**Computed Substitution Series for a Nanobody Against a Bacterial Two-Component Transcriptional Regulator**

The target is a two-component transcriptional regulator from Bacteria, possibly one domain of it.

Target sequence, numbered sequentially: MLARRANPDSVQTKLSVGDLELDLLTRKVQRAGQDIDLQPREFRLLEYLMKHSGQVVTRTMLLENVWEYHFDPQTNVIDVHISRLRSKIDKNFEEPLLHTIRGAGYSLRAAD

Starting nanobody (VHH), also numbered sequentially: EVQLVESGGGLVQAGGSLRLSCVASGITISDDVLAWYRQPPGNERDWVATIVEDSTSYADSVKGRFTVSRDNAKNTLYLQMNSLEPEDTATYYCWDNDMMIWGQGTLVTVSS

Co-folded model of the target and the binder:
Amino acid sequence: MLARRANPDSVQTKLSVGDLELDLLTRKVQRAGQDIDLQPREFRLLEYLMKHSGQVVTRTMLLENVWEYHFDPQTNVIDVHISRLRSKIDKNFEEPLLHTIRGAGYSLRAAD
Amino acid sequence: EVQLVESGGGLVQAGGSLRLSCVASGITISDDVLAWYRQPPGNERDWVATIVEDSTSYADSVKGRFTVSRDNAKNTLYLQMNSLEPEDTATYYCWDNDMMIWGQGTLVTVSS
Repeated sequence: MLARRANPDSVQTKLSVGDLELDLLTRKVQRAGQDIDLQPREFRLLEYLMKHSGQVVTRTMLLENVWEYHFDPQTNVIDVHISRLRSKIDKNFEEPLLHTIRGAGYSLRAAD
Repeated sequence: EVQLVESGGGLVQAGGSLRLSCVASGITISDDVLAWYRQPPGNERDWVATIVEDSTSYADSVKGRFTVSRDNAKNTLYLQMNSLEPEDTATYYCWDNDMMIWGQGTLVTVSS
């Protein structure tokens, strides 16, 4: 039974959206094969967005699930972190993946 | 080694003032979202104040009495506490939102 090391572990531990790859075990992130260095909060934000790829993620969802806040602290913490994440994963790449859905929230997705 | 170290706590009479400091080492905090929290004896940790770039926000209970600021050259976050009340008695914690790390805390006791 030499095939026991085949695929299953490596596939279950990774997220991908387009050419963006996130490894849950090593916590490494690559866009188009280039390493992306994220702070802990940025990684948690990206992971959540990738797990909801193609969905609209609201500000309330982010506060509750990424920051684990039960009230708005009257600051722009989400906007600041979205901007920083966008600058790291989209700014220098041809296809933007992180989209603002005006009046609703954010979505991480590749083009149709 | 990354750490936040609070200082400046102590015993003060009601109506008095204290200035807390949080010195960061192993990281630069100049661009981070930073906050102060406090944990009254036997209670949960409560949000006190946040600083994001040039913007500050405060819990209603401290608004007008407390001022958060930072000195990027000294890699230090401050909390100026004026008109202290016995209800301000708590352990005060520095929080770096981006790195998701807490300081060890500094005890403030306000006596009547």

All structures and all outcomes below, whether gains, losses or neutral effects, are computational estimates and not measurements.

1. The first candidate carried S to L at position 57 (CDR2) and N to Q at position 97 (CDR3). S57 made only slight contact with the target's P73 and Q74, whereas N97 hydrogen-bonded through its backbone to R41 and also bonded with W67 and Y69. The predicted effect on affinity of the pair was strongly detrimental, and the starting design remained the working design. The model gave no reliable placement for either new residue. Glutamine keeps the amide but is longer, so it may have fitted poorly where N97 had sat.

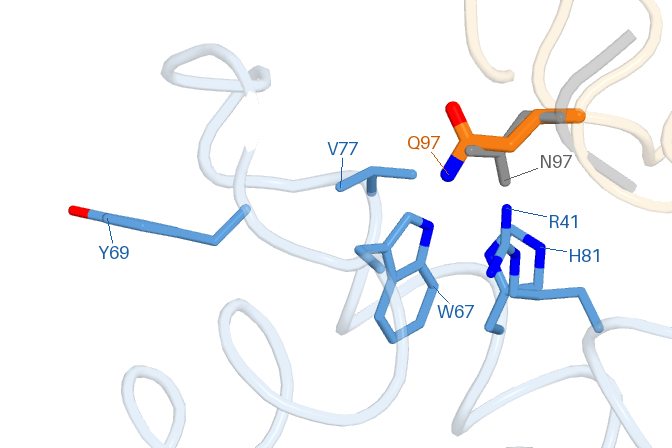
Close-up of N to Q at position 97, with the old side chain in gray, the new one in orange and target residues R41, W67, Y69, V77 and H81 in blue. In every panel, a dashed line is a polar contact in that particular model; the discussion ignores those that don't recur across predictions.

2. The next candidate combined D to E at position 31 and D to T at position 32, both in CDR1, with N to Q at position 97. In the working design, D31 hydrogen-bonded through its backbone to the target's R84, D32 lightly touched Q39 and R84, and N97 bonded with R41, W67 and Y69. Predicted binding deteriorated greatly versus the working design, which was retained. No dependable pose was obtained, so the contacts cannot explain the loss; the longer side chain at position 97 is again one possible cause.

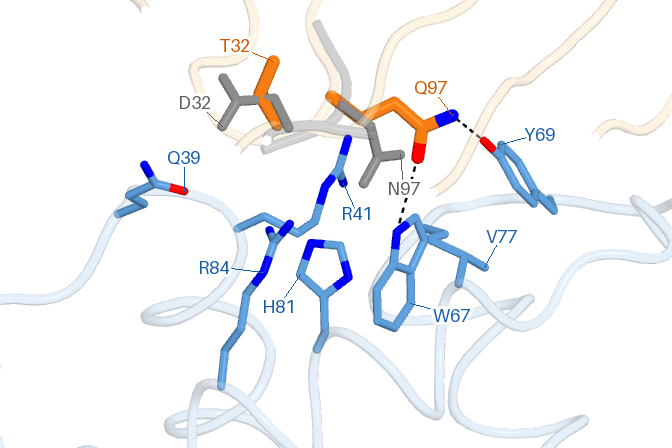
Close-up of N to Q at position 97 and D to T at position 32, with target residues Q39, R41, W67, Y69, V77, H81 and R84.

3. Here D to T at position 32 was paired with M to G at position 99 (CDR3). D32 had slight contact with the target's Q39 and R84, and M99 lay against P40. This variant was predicted to bind the target about as well as the working design, which was left unchanged. T32 grazed only R84, and G99, lacking a side chain, kept little of the contact with P40. The binder's V52 gained contact with V77, which may have offset part of that loss.

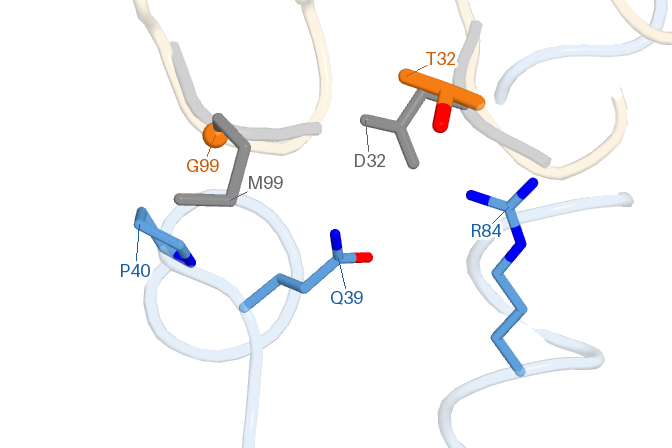
Close-up of M to G at position 99 and D to T at position 32, with target residues Q39, P40 and R84.

4. This candidate carried V to I at position 52 (CDR2) and D to N at position 98 (CDR3). V52 lay against the target's V80. D98 paired backbone to backbone with R41, hydrogen-bonded with H81 and formed a salt bridge with R84. The predicted affinity was an improvement over the working design, and both substitutions were carried forward. I52 made light contact with N76, V77 and V80. N98 kept the R41 backbone pairing and bonded with Q39 and H81, but the salt bridge was gone, as was V33's contact with H81. The neutral amide may suit polar Q39 and H81 well enough to offset the lost charge pair, though the two substitutions were not separated.

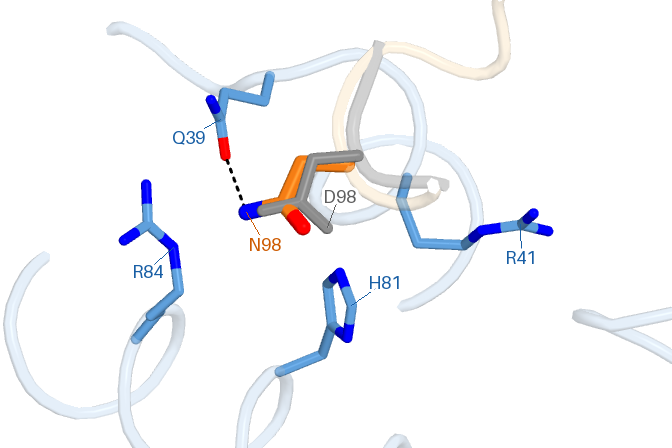
Close-up of D to N at position 98, with target residues Q39, R41, H81 and R84.

5. D to S at position 31 was then combined with N to R at position 98. D31 lightly touched the target's R84, while N98 bonded with Q39 and H81 and paired through its backbone with R41. Scoring of the two substitutions suggested much poorer predicted binding, and the working design stood. Neither new residue was placed reliably. A likely contributor is charge: R98 would bring a positive side chain close to the target's R41 and R84.

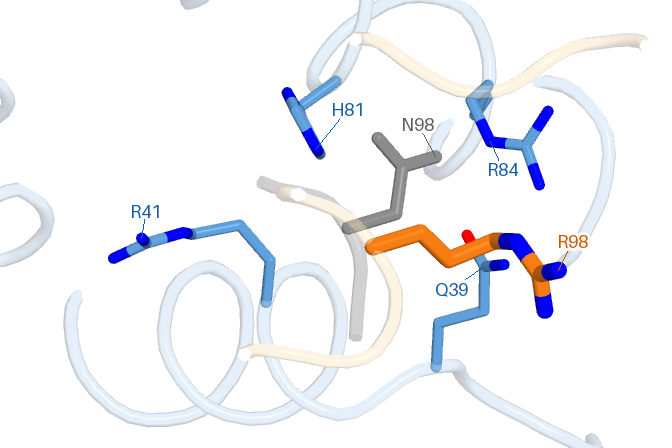
Close-up of N to R at position 98, the variant laid onto the earlier design's pose, with target residues Q39, R41, H81 and R84.

6. Three substitutions were made together: I to V at position 52, N to W at position 97 and M to E at position 99. I52 lightly touched the target's N76, V77 and V80; N97 hydrogen-bonded with R41 and W67; M99 lay against Q39 and P40. The predicted effect on affinity was strongly detrimental, and the working design was kept. The modelled pose was too uncertain to interpret. Bulky, largely nonpolar tryptophan was probably a poor stand-in for the small polar asparagine.

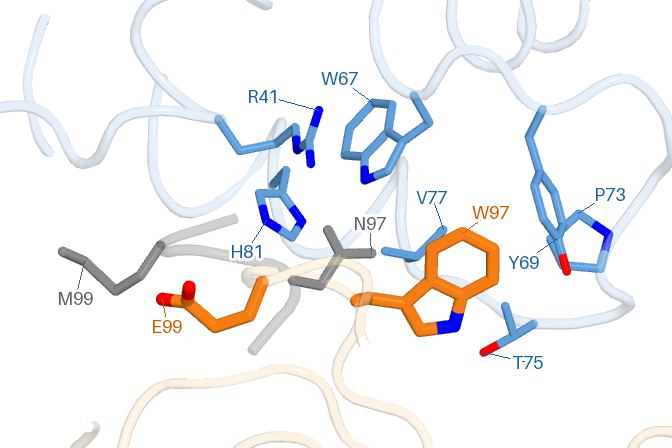
Close-up of N to W at position 97 and M to E at position 99, with target residues R41, W67, Y69, P73, T75, V77 and H81.

7. This candidate carried I to F at position 52, N to D at position 97 and M to W at position 99. The residues replaced were the same three, with I52 near N76, V77 and V80 of the target, N97 bonded with R41 and W67, and M99 against Q39 and P40. Binding was predicted to improve over the working design, and all three substitutions were carried forward. D97 formed a salt bridge with R41 and hydrogen bonds with W67 and H81; F52 lay against V80 and W99 against P40. Hydrogen bonds from D32 to Q39 and from S57 to Q74 were lost. The new charge pair with R41 plausibly helped, but its share cannot be isolated.

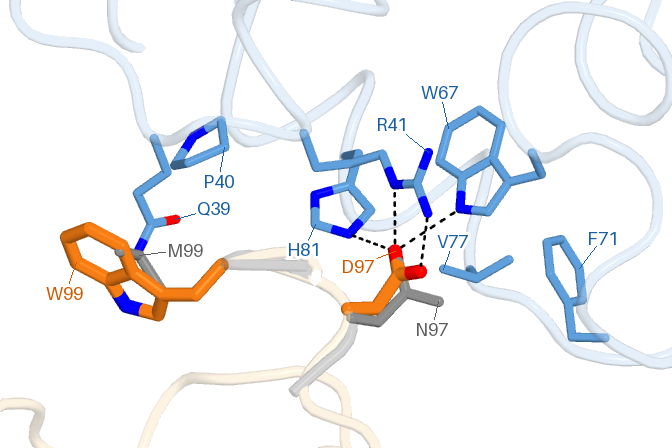
Close-up of N to D at position 97 and M to W at position 99, with target residues Q39, P40, R41, W67, F71, V77 and H81.

8. Next came D to Y at position 31, W to F at position 95 (CDR3) and D to K at position 97. D31 hydrogen-bonded through its backbone to the target's R84, W95 lightly touched R41, and D97 held the salt bridge with R41 and the bonds with W67 and H81. The variant was predicted to bind the target far worse, so the working design did not change. No trustworthy pose emerged. Lysine reverses the charge facing R41, which would be expected to replace attraction with repulsion.

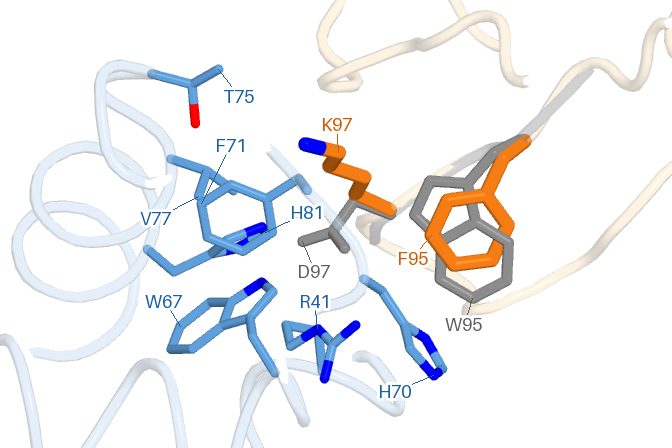
Close-up of D to K at position 97 and W to F at position 95, the variant laid onto the earlier design's pose, with target residues R41, W67, H70, F71, T75, V77 and H81.

9. D to N at position 32 was combined with F to I at position 52 and W to M at position 99. D32 lightly touched the target's Q39, F52 lay against V80, and W99 lay against P40. The predicted affinity was again an improvement over the working design, and the three substitutions were carried forward. N32 lightly touched Q39 and R84, I52 contacted N76, V77 and V80, and M99 reached both Q39 and P40; Y37 lost its contact with F71. Isoleucine may fit the valine surface more closely than the flat phenylalanine ring, although no single substitution can be credited.

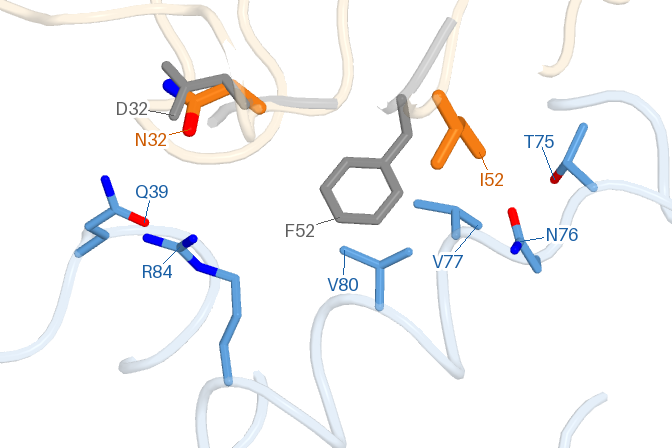
Close-up of F to I at position 52 and D to N at position 32, with target residues Q39, T75, N76, V77, V80 and R84.

10. This candidate paired I to Y at position 52 with D to W at position 97. I52 lay against the target's N76, V77 and V80. D97 formed a salt bridge and a backbone hydrogen bond with R41, bonded with W67 and H81, and touched F71. Scoring suggested much poorer predicted binding, and the working design was retained. The new residues could not be placed with confidence. Tryptophan has no negative charge to offer R41, a probable cause of at least part of the loss.

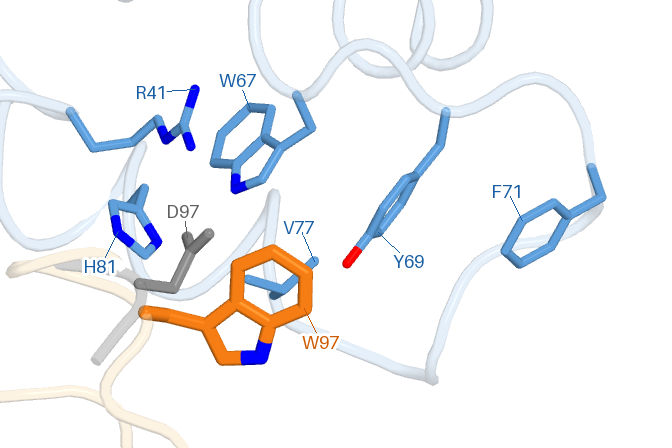
Close-up of D to W at position 97, with target residues R41, W67, Y69, F71, V77 and H81.

11. N to D at position 32, N to D at position 98 and M to N at position 99 were introduced together. N32 lightly touched the target's Q39 and R84; N98 bonded with Q39, lay against H81 and paired through its backbone with R41; M99 lay against Q39 and P40. The predicted effect on affinity was detrimental, and the working design stood. D98 gained a salt bridge with R84 but lost the hydrogen bond with Q39, N99 made only slight contact with Q39 and P40, and D97 lost its backbone bond to R41. T50 gained contact with T75. The shorter, polar N99 probably covered P40 less well, one of several possible causes.

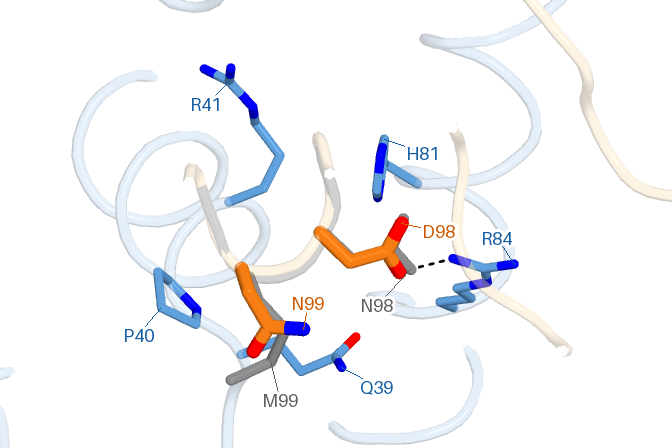
Close-up of N to D at position 98 and M to N at position 99, with target residues Q39, P40, R41, H81 and R84.

12. The next set was V to R at position 33 (CDR1), S to A at position 57 and D to G at position 97. V33 lay against the target's V77 and V80, S57 lightly touched T75, and D97 held its bonds with R41, W67 and H81. Predicted binding deteriorated greatly versus the working design, which was kept. The pose was not reliable enough to read. Glycine removes the charged side chain that paired with R41, and arginine puts a charge beside two valines; either could have contributed.

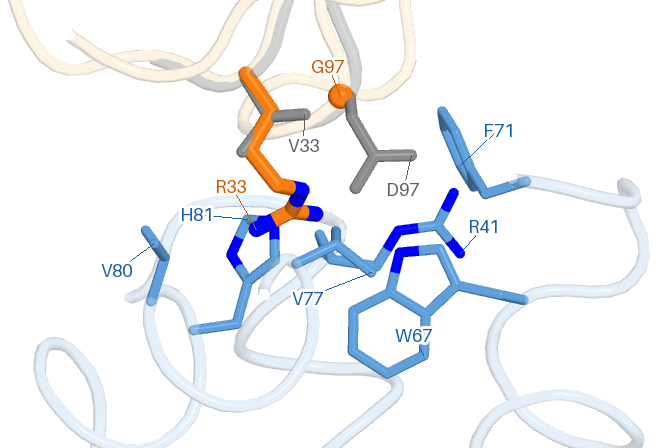
Close-up of V to R at position 33 and D to G at position 97, the variant laid onto the earlier design's pose, with target residues R41, W67, F71, V77, V80 and H81.

13. D to E at position 31, S to Y at position 57 and D to Y at position 97 were combined. D31 lightly touched the target's R84, S57 lightly touched T75, and D97 held the R41 salt bridge and the bonds with W67 and H81. This variant was predicted to bind the target far worse, and the working design was unchanged. E31 nevertheless gained a salt bridge and a backbone hydrogen bond with R84, and Y57 lay against T75. Y97 kept the backbone bond to R41 and contacted W67, F71 and V77. These gains apparently did not compensate for the lost charge pair with R41.

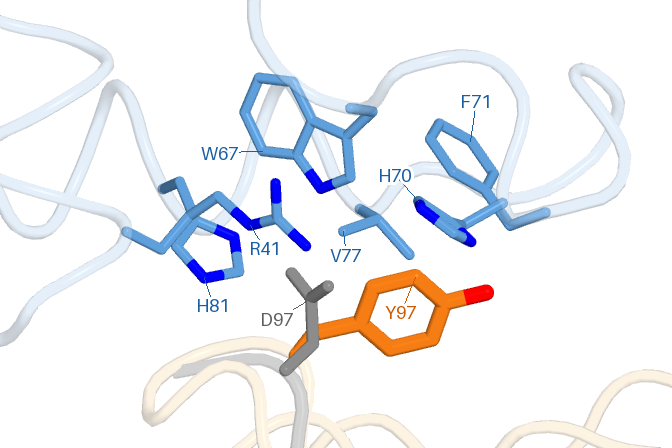
Close-up of D to Y at position 97, with target residues R41, W67, H70, F71, V77 and H81.

14. I to F at position 52, D to W at position 97 and N to D at position 98 formed the next candidate. I52 lay against the target's N76, V77 and V80, D97 held the salt bridge with R41, and N98 bonded with Q39 and paired through its backbone with R41. The predicted affinity showed a large decline from the working design, which was retained. No pose could be trusted. Loss of the negative charge at position 97 is again a plausible factor.

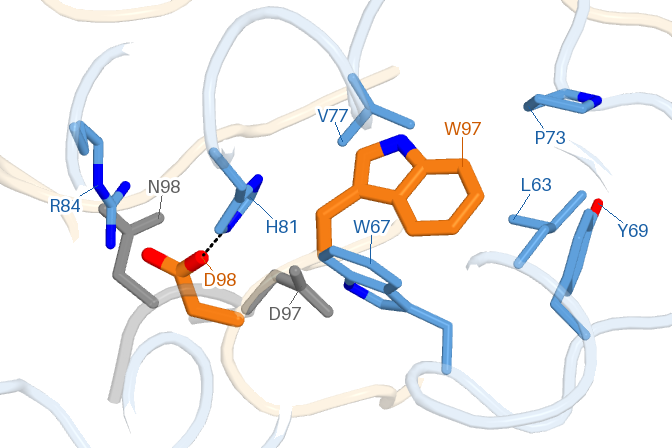
Close-up of D to W at position 97 and N to D at position 98, with target residues L63, W67, Y69, P73, V77, H81 and R84.

15. This candidate carried V to Y at position 33, I to L at position 52 and S to L at position 57. V33 lay against the target's V77 and V80, I52 against N76, V77 and V80, and S57 lightly touched T75. Scoring suggested poorer predicted binding, and the working design was kept. Y33 added contact with T75, and L57 lay more fully against T75, but L52 retained only V80. Leucine's different branching may have suited the valine surface less well; the contacts alone do not settle the matter.

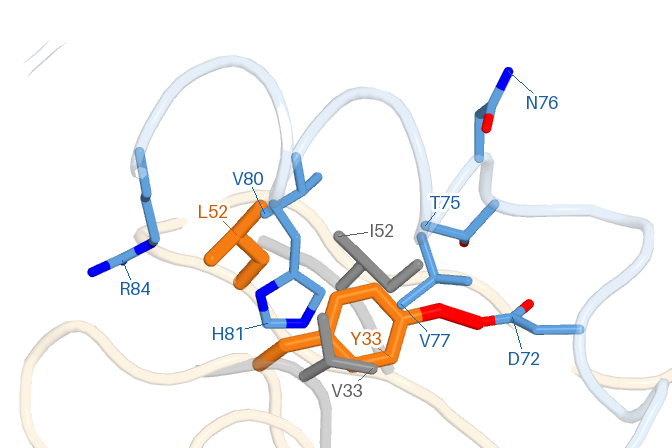
Close-up of V to Y at position 33 and I to L at position 52, with target residues D72, T75, N76, V77, V80, H81 and R84.

16. V to T at position 33, S to Y at position 57 and D to S at position 97 were tested together. V33 lay against the target's V77 and V80, S57 lightly touched T75, and D97 held the R41 salt bridge and the bonds with W67 and H81. The predicted effect on affinity was strongly detrimental, and the working design stood. T33 touched only V77, and I52 lost N76. Y57 lay against Q74 and bonded with N76, while S97 bonded with R41 and D72. N32 gained a bond with Q39, and N98 one with H81. Serine can hydrogen-bond but carries no charge, so its hold on R41 was probably weaker.

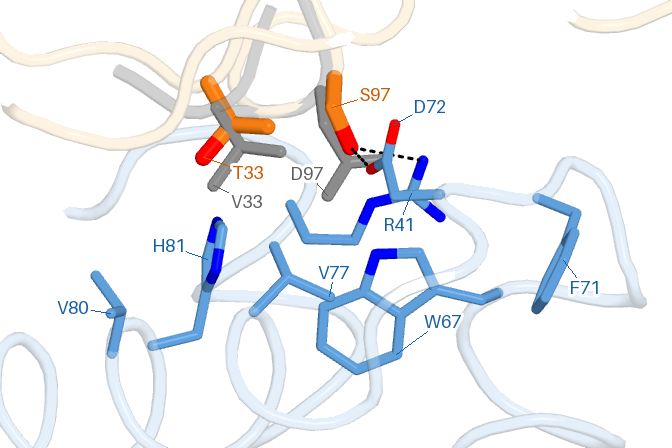
Close-up of D to S at position 97 and V to T at position 33, with target residues R41, W67, F71, D72, V77, V80 and H81.

The best design overall was the one reached in paragraph 9, predicted to bind far better than the start. It differs from the start by D to N at position 32, V to I at position 52, N to D at position 97 and D to N at position 98.

Final sequence: EVQLVESGGGLVQAGGSLRLSCVASGITISDNVLAWYRQPPGNERDWVATIIEDSTSYADSVKGRFTVSRDNAKNTLYLQMNSLEPEDTATYYCWDDNMMIWGQGTLVTVSS

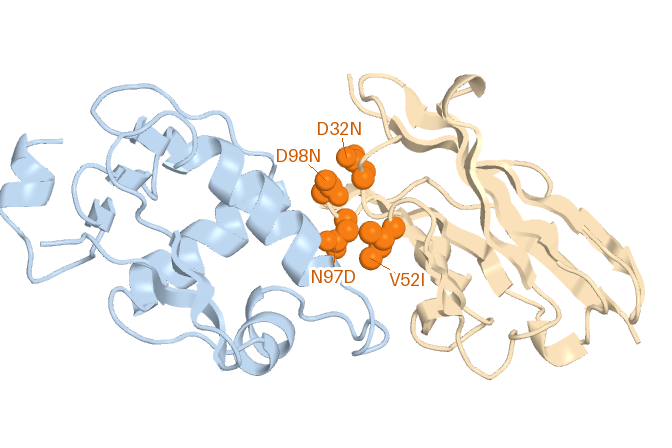
The whole final complex, with the target in pale blue, the binder in pale orange and the side chains that differ from the start as orange spheres.

The predictions favor a binder that places a short, negatively charged side chain at position 97, where aspartate pairs with the target's R41 and bonds with W67 and H81. Every replacement of D97 (K, W, G, Y or S) came with a large predicted loss, though always alongside other substitutions. At position 98, asparagine beside Q39 and H81 is favored; arginine appeared in a much weaker candidate, and aspartate, despite its salt bridge with R84, only in weaker ones once N98 was in place.

The target's V77 and V80 call for compact aliphatic side chains, namely valine at position 33 and isoleucine at position 52. Phenylalanine at position 52 was tolerated in one improved design, so that preference is moderate. P40 favors a nonpolar side chain at position 99: methionine and tryptophan both occurred in improved designs, glycine was neutral, and glutamate and asparagine occurred only in weaker ones. M100, against P40, R41 and R44, was never varied.

Position 57 offered little, since added contact there never accompanied a predicted gain. The main things to avoid are positive charge at positions 97 and 98 and the loss of aspartate at position 97 in exchange for bulk. Because substitutions were always combined, these remain tendencies, not isolated effects.